Target, a PASTA domain-containing protein from Enterococcus: MKLVTEKVFSQSISLDSVVSQQTAAGTKIARQEEMKVQISKGKPLVVPNYANYTLEEARELSGKISAVLKSTYSETIPFGHFISQNIAAGTELDEKDNPPTIEVVYSEGRPYVKDLRKNTLEGDLPKLFFETYSSKGANITYDVYYLDSDQPKGTVVEMSSYGEYLPLNANLTIGISLGNIQPAADSPATANEPKEEEQPEEAD

Starting binder, a nanobody (VHH) of 116 residues: QVQLQESGGGLVQPGGSLRLSCAASGDVSSIRLIGWYRQSPGKQRELVATIRSSGIANHVYSVKGRFTISRENAKNAWYLQMNSLKPEDTGVYYCHAYLTRYDHSWGQGTQVTVSS

This is the structural model for those sequences.
Amino acid sequence: MKLVTEKVFSQSISLDSVVSQQTAAGTKIARQEEMKVQISKGKPLVVPNYANYTLEEARELSGKISAVLKSTYSETIPFGHFISQNIAAGTELDEKDNPPTIEVVYSEGRPYVKDLRKNTLEGDLPKLFFETYSSKGANITYDVYYLDSDQPKGTVVEMSSYGEYLPLNANLTIGISLGNIQPAADSPATANEPKEEEQPEEAD
Amino acid sequence: QVQLQESGGGLVQPGGSLRLSCAASGDVSSIRLIGWYRQSPGKQRELVATIRSSGIANHVYSVKGRFTISRENAKNAWYLQMNSLKPEDTGVYYCHAYLTRYDHSWGQGTQVTVSS
């Protein structure tokens, strides 16, 4: 007699107990026949349907299944809503077989560009754009140019976009101070300035 | 080095249109970026739009959808098409050419007045 075992999940049969056997107990088996037996693996770990949870609810979800919650930008899926999970909901996992970590992706919404003027140095831009955008799936790039300014050299002083949401693919033009202007002398705004239009605060 | 001359300013009613031109002479093939700036009465000069030598254009939020920066293919001229003009758009408009950190120029400006 040759015993062939197969492991199956069971909600009620304890780990390593017989769930079923192909041939009934007490049956005489010819010397070369195989007897097939099912052995319990215990209760399965069932992968949740993360589409039923917001990001905040998913963070508070407890259990034996390990999950990593990731976010990515989306033009269509609102902030905090489910995008995908890498292991299908309802998948049965065996706790003892080093079950994989579930990767769950939630929407970050659309990228937002803050006003960086007078608050950011040119040297900070590579890290800032990577951490804010590229790391979350948005292709937001920039090109710099230099202009005369009374701000410290290297300070961001102009931006083509700020205080608004961006598409997932965008390029910004960012102006960097040369730090070479005295406030009253070198700007076209001050160089040929007539007496400030006496009327501006009254005539607008 | 380049020299810039703006034209096309004037008086226009709210909702009207103007087209500003920036003509360049000198080392025009070396221009990397053209920008339009404006200075409203009592305010600092501010960026309005840019266009790179590659043709990539950007517009600040307050003019997006109303203003369009462009260039003519076989020429030393750049344009700012200004539609749906508002009193807030009143000011002196300047063209700026960026070539290198050490070589950039401003035009003299052209007045745009949007009467209320």

The site lies mainly on target strands spanning T141 to L147, E158 to M159 and N171 to T173, bordered by loop residues D148, S160, S161, E164 and L178. Numbering runs sequentially along each chain, without an antibody scheme. All structures and effects here come from computation, and none has been measured. Each design makes substitutions in the binder and is compared with the reference, the best design so far.

Q: Y102, in CDR3, has no steady contact with the target. Would Y102K disrupt binding?

A: Yes, binding is predicted to suffer, and the starting binder remains the reference. The variant cannot be placed on the target with confidence. The contacts do not explain this, since the tyrosine has none to lose.

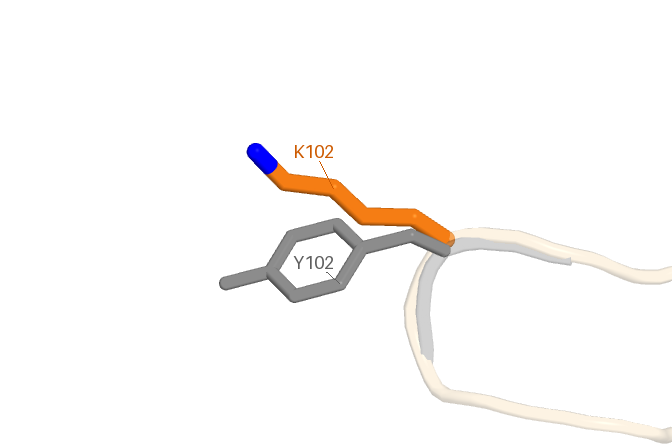
Close-up of Y102K, with the old side chain gray and the new one orange; target residues, blue in these views, are too distant to be drawn here. These views use one predicted model apiece and draw its polar contacts as dashes; the description keeps to bonds found in a majority of the models.

Q: In CDR2, T50 grazes target T173. R52 packs against target D143, forms a salt bridge with it, and hydrogen bonds to N171 and T173. How would you describe the impact of T50Y with R52K on binding?

A: Negative, by prediction, so neither is kept. No reliable pose emerges. Tyrosine may crowd the surface at T173, or lysine may fail to reproduce arginine's hydrogen bonds, but the two effects cannot be separated.

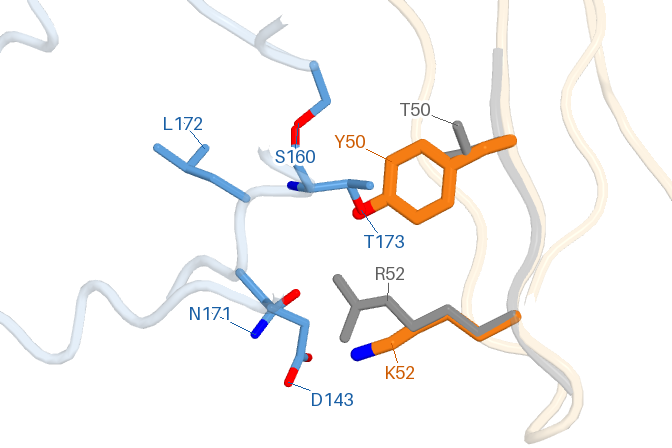
T50Y and R52K with target D143, S160, N171 and T173.

Q: I56, in CDR2, makes no lasting contact, and H104, in CDR3, only brushes target D148 and L178. Would you expect I56R with H104N to loosen this binder's hold?

A: No, the modelled hold tightens, and this design becomes the reference. R56 forms a salt bridge with target D143 and both packs against and hydrogen bonds to N171. N104 lightly touches target Y146, L147, D148 and L178. Elsewhere, binder H96 gains packing on target L147, while binder L33 loses its packing on T173. A new positive charge beside the acidic D143 is a plausible source of the gain, though neither substitution is tested alone.

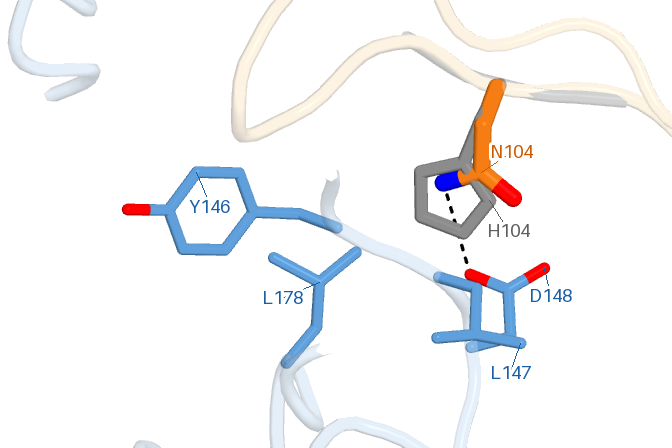
H104N with target Y146, L147, D148 and L178.

Q: R101, in CDR3, packs against target Y146 and hydrogen bonds to it. Would R101W disrupt binding?

A: Yes, a severe disruption is predicted, with no dependable pose, and R101 stays. Tryptophan offers a broad surface, but it is rigid and uncharged, and probably cannot meet the tyrosine as the long, flexible arginine does.

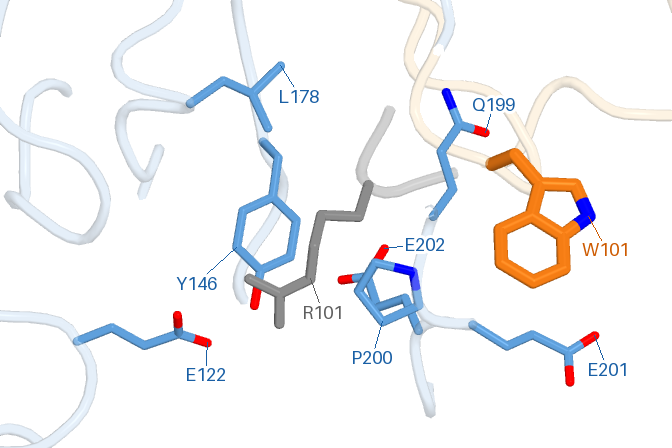
R101W with target E122, Y146, L178 and Q199 to E202.

Q: Y98, in CDR3, rests against target Y145 and Y146. How would you describe the impact of Y98K on binding?

A: Strongly negative, most likely, and the reference stands. The binder's computed position becomes uncertain. The two target tyrosines seem to suit an aromatic partner, which a slender, charged lysine imitates poorly.

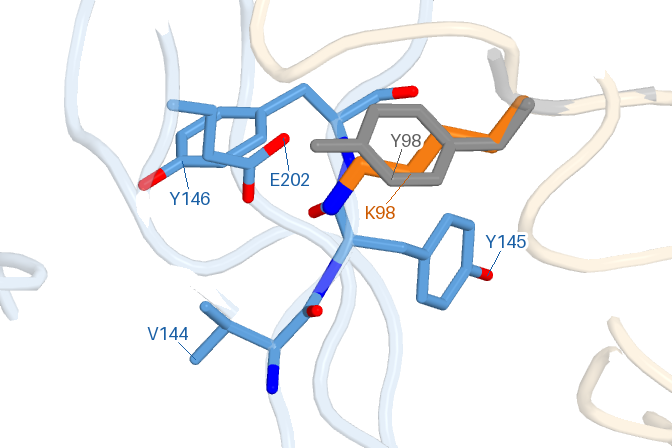
Y98K with target V144, Y145 and Y146.

Q: L33, in CDR1, lies against target Y145. Would you expect L33R to loosen the hold?

A: Yes, the predicted hold loosens greatly, so leucine is retained. No convincing complex forms in the model. Arginine probably brings too much length and charge to a spot suited to a compact hydrophobic side chain.

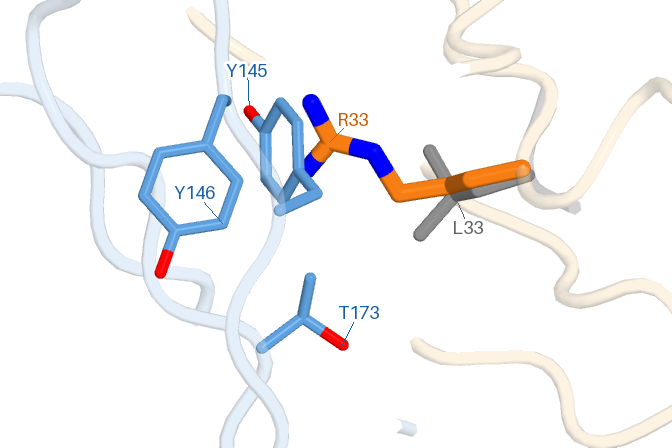
L33R with target Y145, Y146 and T173.

Q: R101 supplies CDR3 with packing and a hydrogen bond at target Y146. Would R101S disrupt binding?

A: Yes, predicted binding falls sharply, the pose is uncertain, and the substitution is dropped. Serine can hydrogen bond but is probably too short to reach Y146. Since bulky tryptophan also fares badly, size alone does not seem to be the requirement.

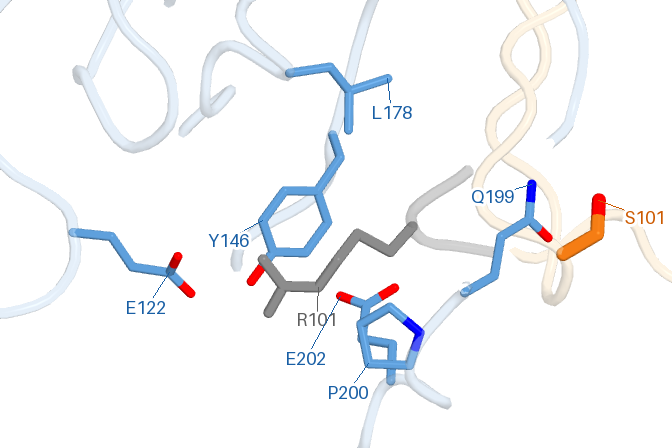
R101S with target E122, Y146 and L178.

Q: N104, in CDR3, sits in light contact with target Y146, L147, D148 and L178. How would you describe the impact of N104R on binding?

A: Very negative in the prediction, which yields no trustworthy pose, so N104 remains. Arginine might look like a natural partner for D148, but there may be too little room for it here.

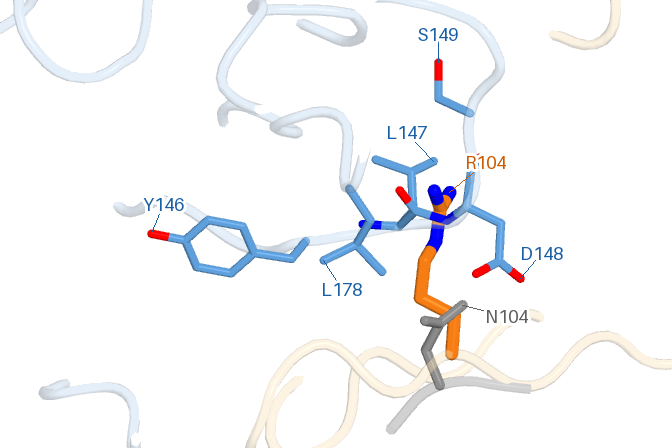
N104R with target Y146 to S149 and L178.

Q: Neither Y102 nor S105, both in CDR3, touches the target consistently. Would you expect Y102K with S105K to loosen the hold?

A: No, it is predicted to tighten, and both enter the reference. Neither lysine makes a steady contact, so direct interactions do not account for the gain. Added positive charge may suit this acidic target. Y102K alone fares worse in the starting binder, but the reference has changed since, so S105K cannot simply take the credit.

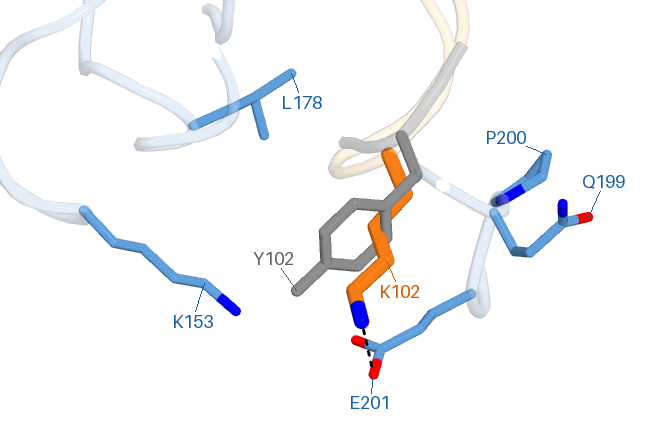
Y102K with target K153, L178 and Q199 to E201.

Q: In CDR3, Y98 packs on target Y145 and Y146, while D103 has no stable contact. Would Y98R with D103W disrupt binding?

A: Yes, the computed loss is large, and both are discarded. The pose is unresolved. Removing the ring at 98 is a likely cause, given the lysine result, although W103 may contribute.

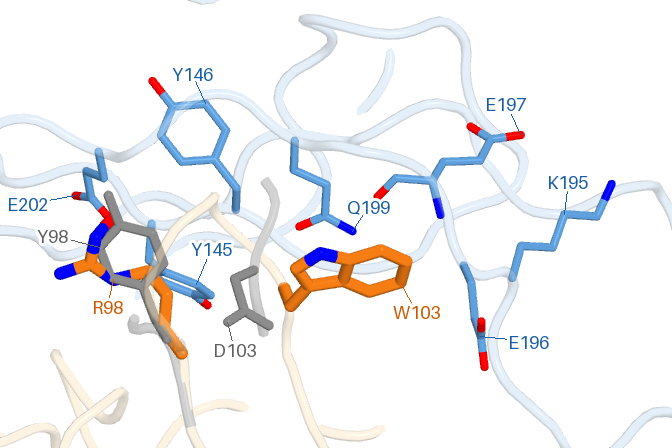
Y98R and D103W with target Y145, Y146 and K195 to E197.

Q: R32, in CDR1, has no persistent contact with the target. How would you describe the impact of R32S on binding?

A: Heavily negative, according to the model, which finds no secure placement. R32 is kept. The contacts offer no explanation; the arginine might support the binder's loops or add long-range attraction to the target.

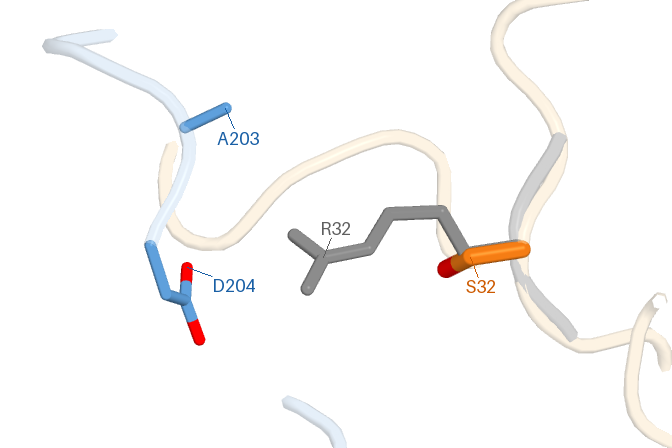
R32S with target A203 and D204.

Q: R52, in CDR2, packs on target D143, forms a salt bridge with it, and hydrogen bonds to N171. Would you expect R52T to loosen the hold?

A: No, the predicted hold tightens, making this design the reference. T52 keeps only the packing on D143, and binder R56 also loses its hydrogen bond to N171. The lost contacts cannot explain a gain. With R56 already paired to D143, a second arginine may be redundant, and a small threonine may relieve crowding and charge repulsion.

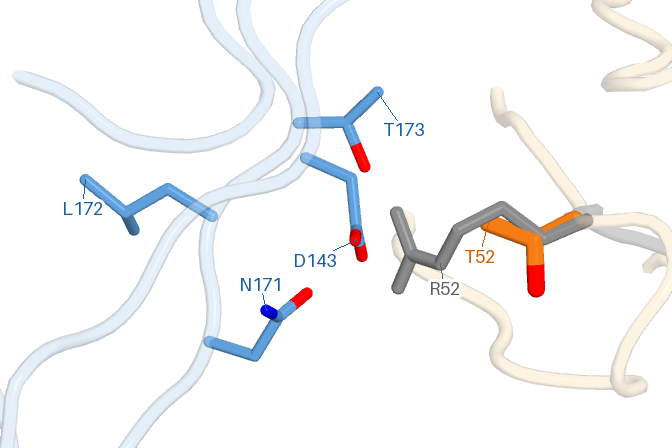
R52T with target D143, N171, L172 and T173.

Q: Y98 still lies against target Y145 and Y146. Would Y98R on its own disrupt binding?

A: Yes, binding is expected to be much weaker, and tyrosine stays. Again no clear pose results. Arginine is enough to do this without D103W, which suggests that even its flat charged group cannot replace the ring.

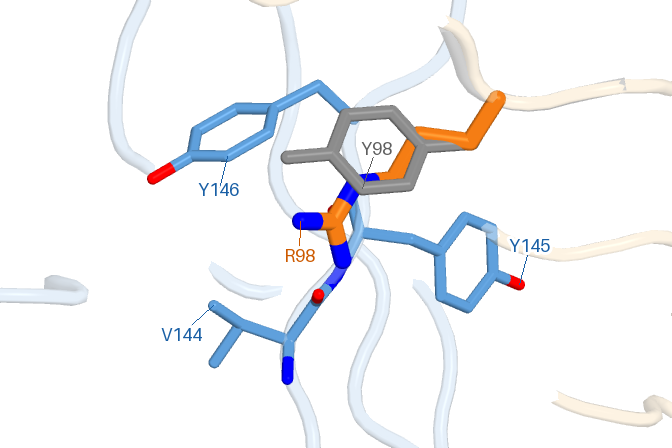
Y98R with target V144, Y145 and Y146.

Q: K102, in CDR3, now just grazes target L178. How would you describe the impact of K102I on binding?

A: Negligible, most likely, and the reference keeps K102. Isoleucine touches L178 just as faintly in the model. This position appears peripheral, and its charge seems dispensable in this background.

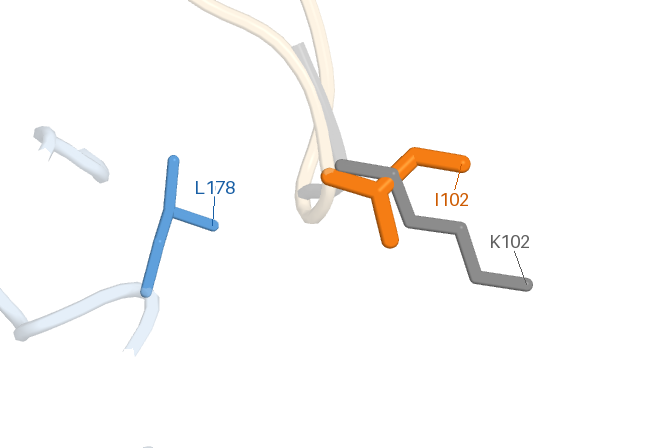
K102I with target L178.

Q: Y98 packs on target Y145 and Y146 in a reference that now includes T52, K102 and K105. Would you expect Y98K to loosen the hold here?

A: Yes, the modelled hold is far looser and the pose doubtful, so it is not adopted. Gains elsewhere apparently do not make up for the missing aromatic packing.

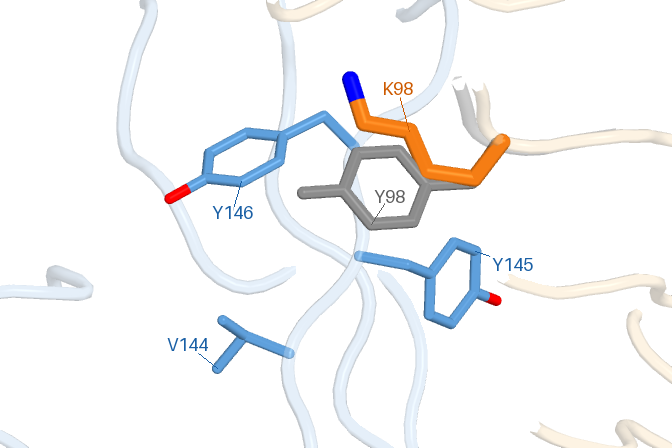
Y98K with target V144, Y145 and Y146.

Q: L33 provides CDR1's packing against target Y145. Would L33I disrupt binding?

A: No, predicted binding looks undisturbed, and with no clear gain L33 stays. Isoleucine packs on Y145 too. Set beside L33R, this suggests that modest size and hydrophobicity matter more than exact branching.

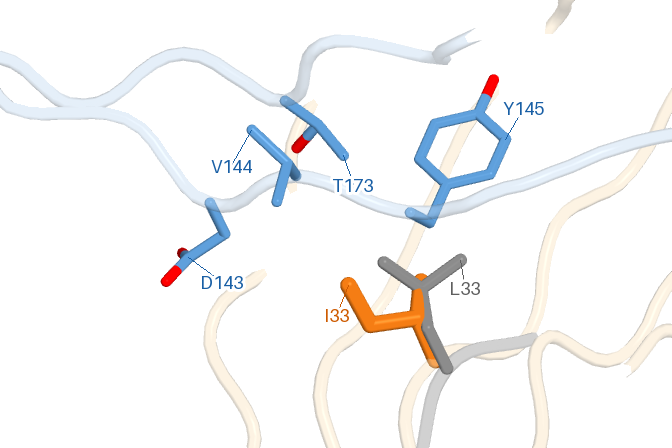
L33I with target D143, V144, Y145 and T173.

Q: T52, in CDR2, packs on target D143. N104, in CDR3, now packs on target L147 and hydrogen bonds to both the side chain and backbone of D148. How would you describe the impact of T52N with N104V on binding?

A: Markedly negative, as computed, with no firm pose, and neither is carried forward. Valine's side chain cannot form hydrogen bonds with D148, and asparagine may fit less well at 52. Either or both could be responsible.

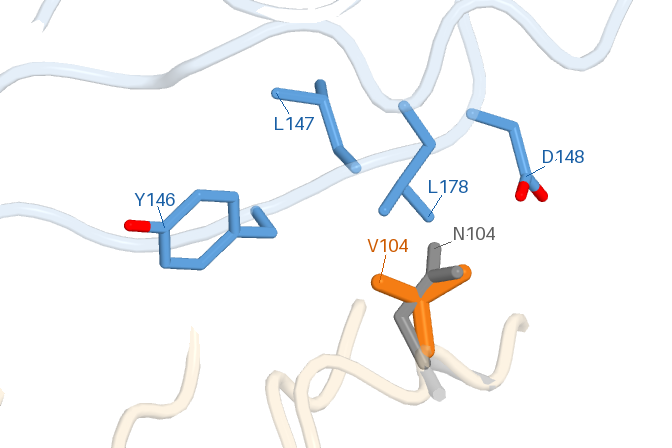
N104V with target Y146, L147, D148 and L178.

Q: In the current reference, R101 of CDR3 packs against target Y146. Would you expect R101G to loosen the hold?

A: Yes, it loosens greatly in the prediction, and R101 is retained. Glycine makes no steady contact, and the binder shifts. Framework Y37 loses its hydrogen bond to target Y145 and its packing on L147, gaining a hydrogen bond to E158 instead. Framework L47 loses its packing on target E158. Arginine may therefore help seat the whole binder, though glycine could also make the loop too flexible.

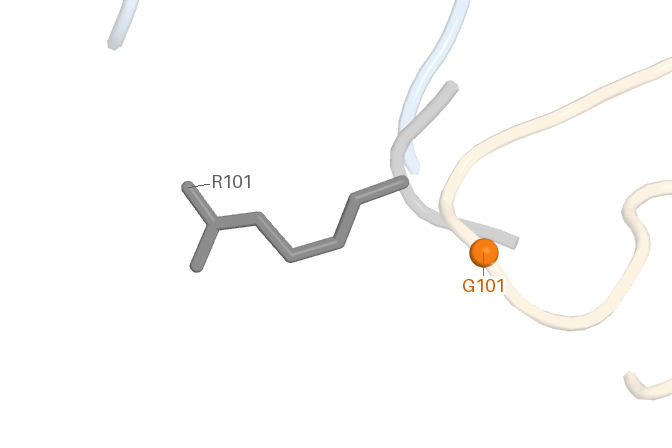
R101G, with no target residue near enough to be drawn.

The best design carries R52T, I56R, Y102K, H104N and S105K. It is predicted to bind far better than the starting binder, and its modelled interface is confident.

Final sequence: QVQLQESGGGLVQPGGSLRLSCAASGDVSSIRLIGWYRQSPGKQRELVATITSSGRANHVYSVKGRFTISRENAKNAWYLQMNSLKPEDTGVYYCHAYLTRKDNKWGQGTQVTVSS

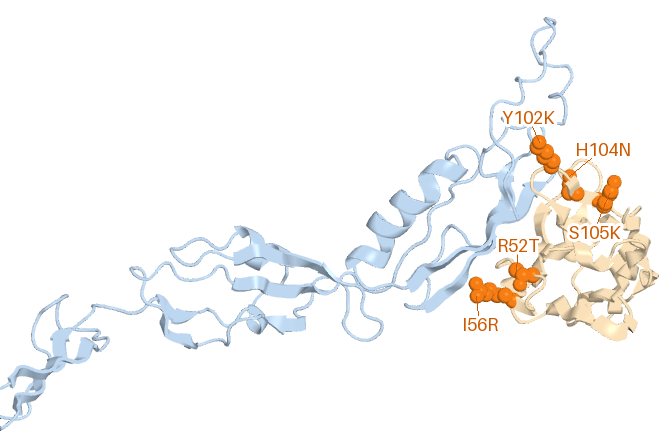
The whole final complex, with the target pale blue, the binder pale orange and side chains that differ from the start as orange spheres.

The predictions favor a binder that covers target Y145, Y146 and L147 with well-fitted side chains: tyrosine at 98, leucine or isoleucine at 33, and arginine at 101, supported by Y37 and H96. In CDR2 they favor an arginine at 56 paired with target D143 and a small threonine beside it at 52, while T50 and N58 hydrogen bond to target T173. At 104 they favor a compact polar residue, asparagine, that can hydrogen bond to target D148.

The framework completes the modelled interface, though these positions are untested: L47 packs on target E158, V60 on S160, K64 pairs with E164, and W106 hydrogen bonds to D148.

The predictions argue against lysine or arginine at 98, arginine at 33 or 104, and tryptophan, serine or glycine at 101. They also favor keeping R32 despite its lack of steady contact. Positive charge appears useful next to target D143 and perhaps at the rim, but not in place of the hydrophobic and aromatic packing on the target's tyrosines.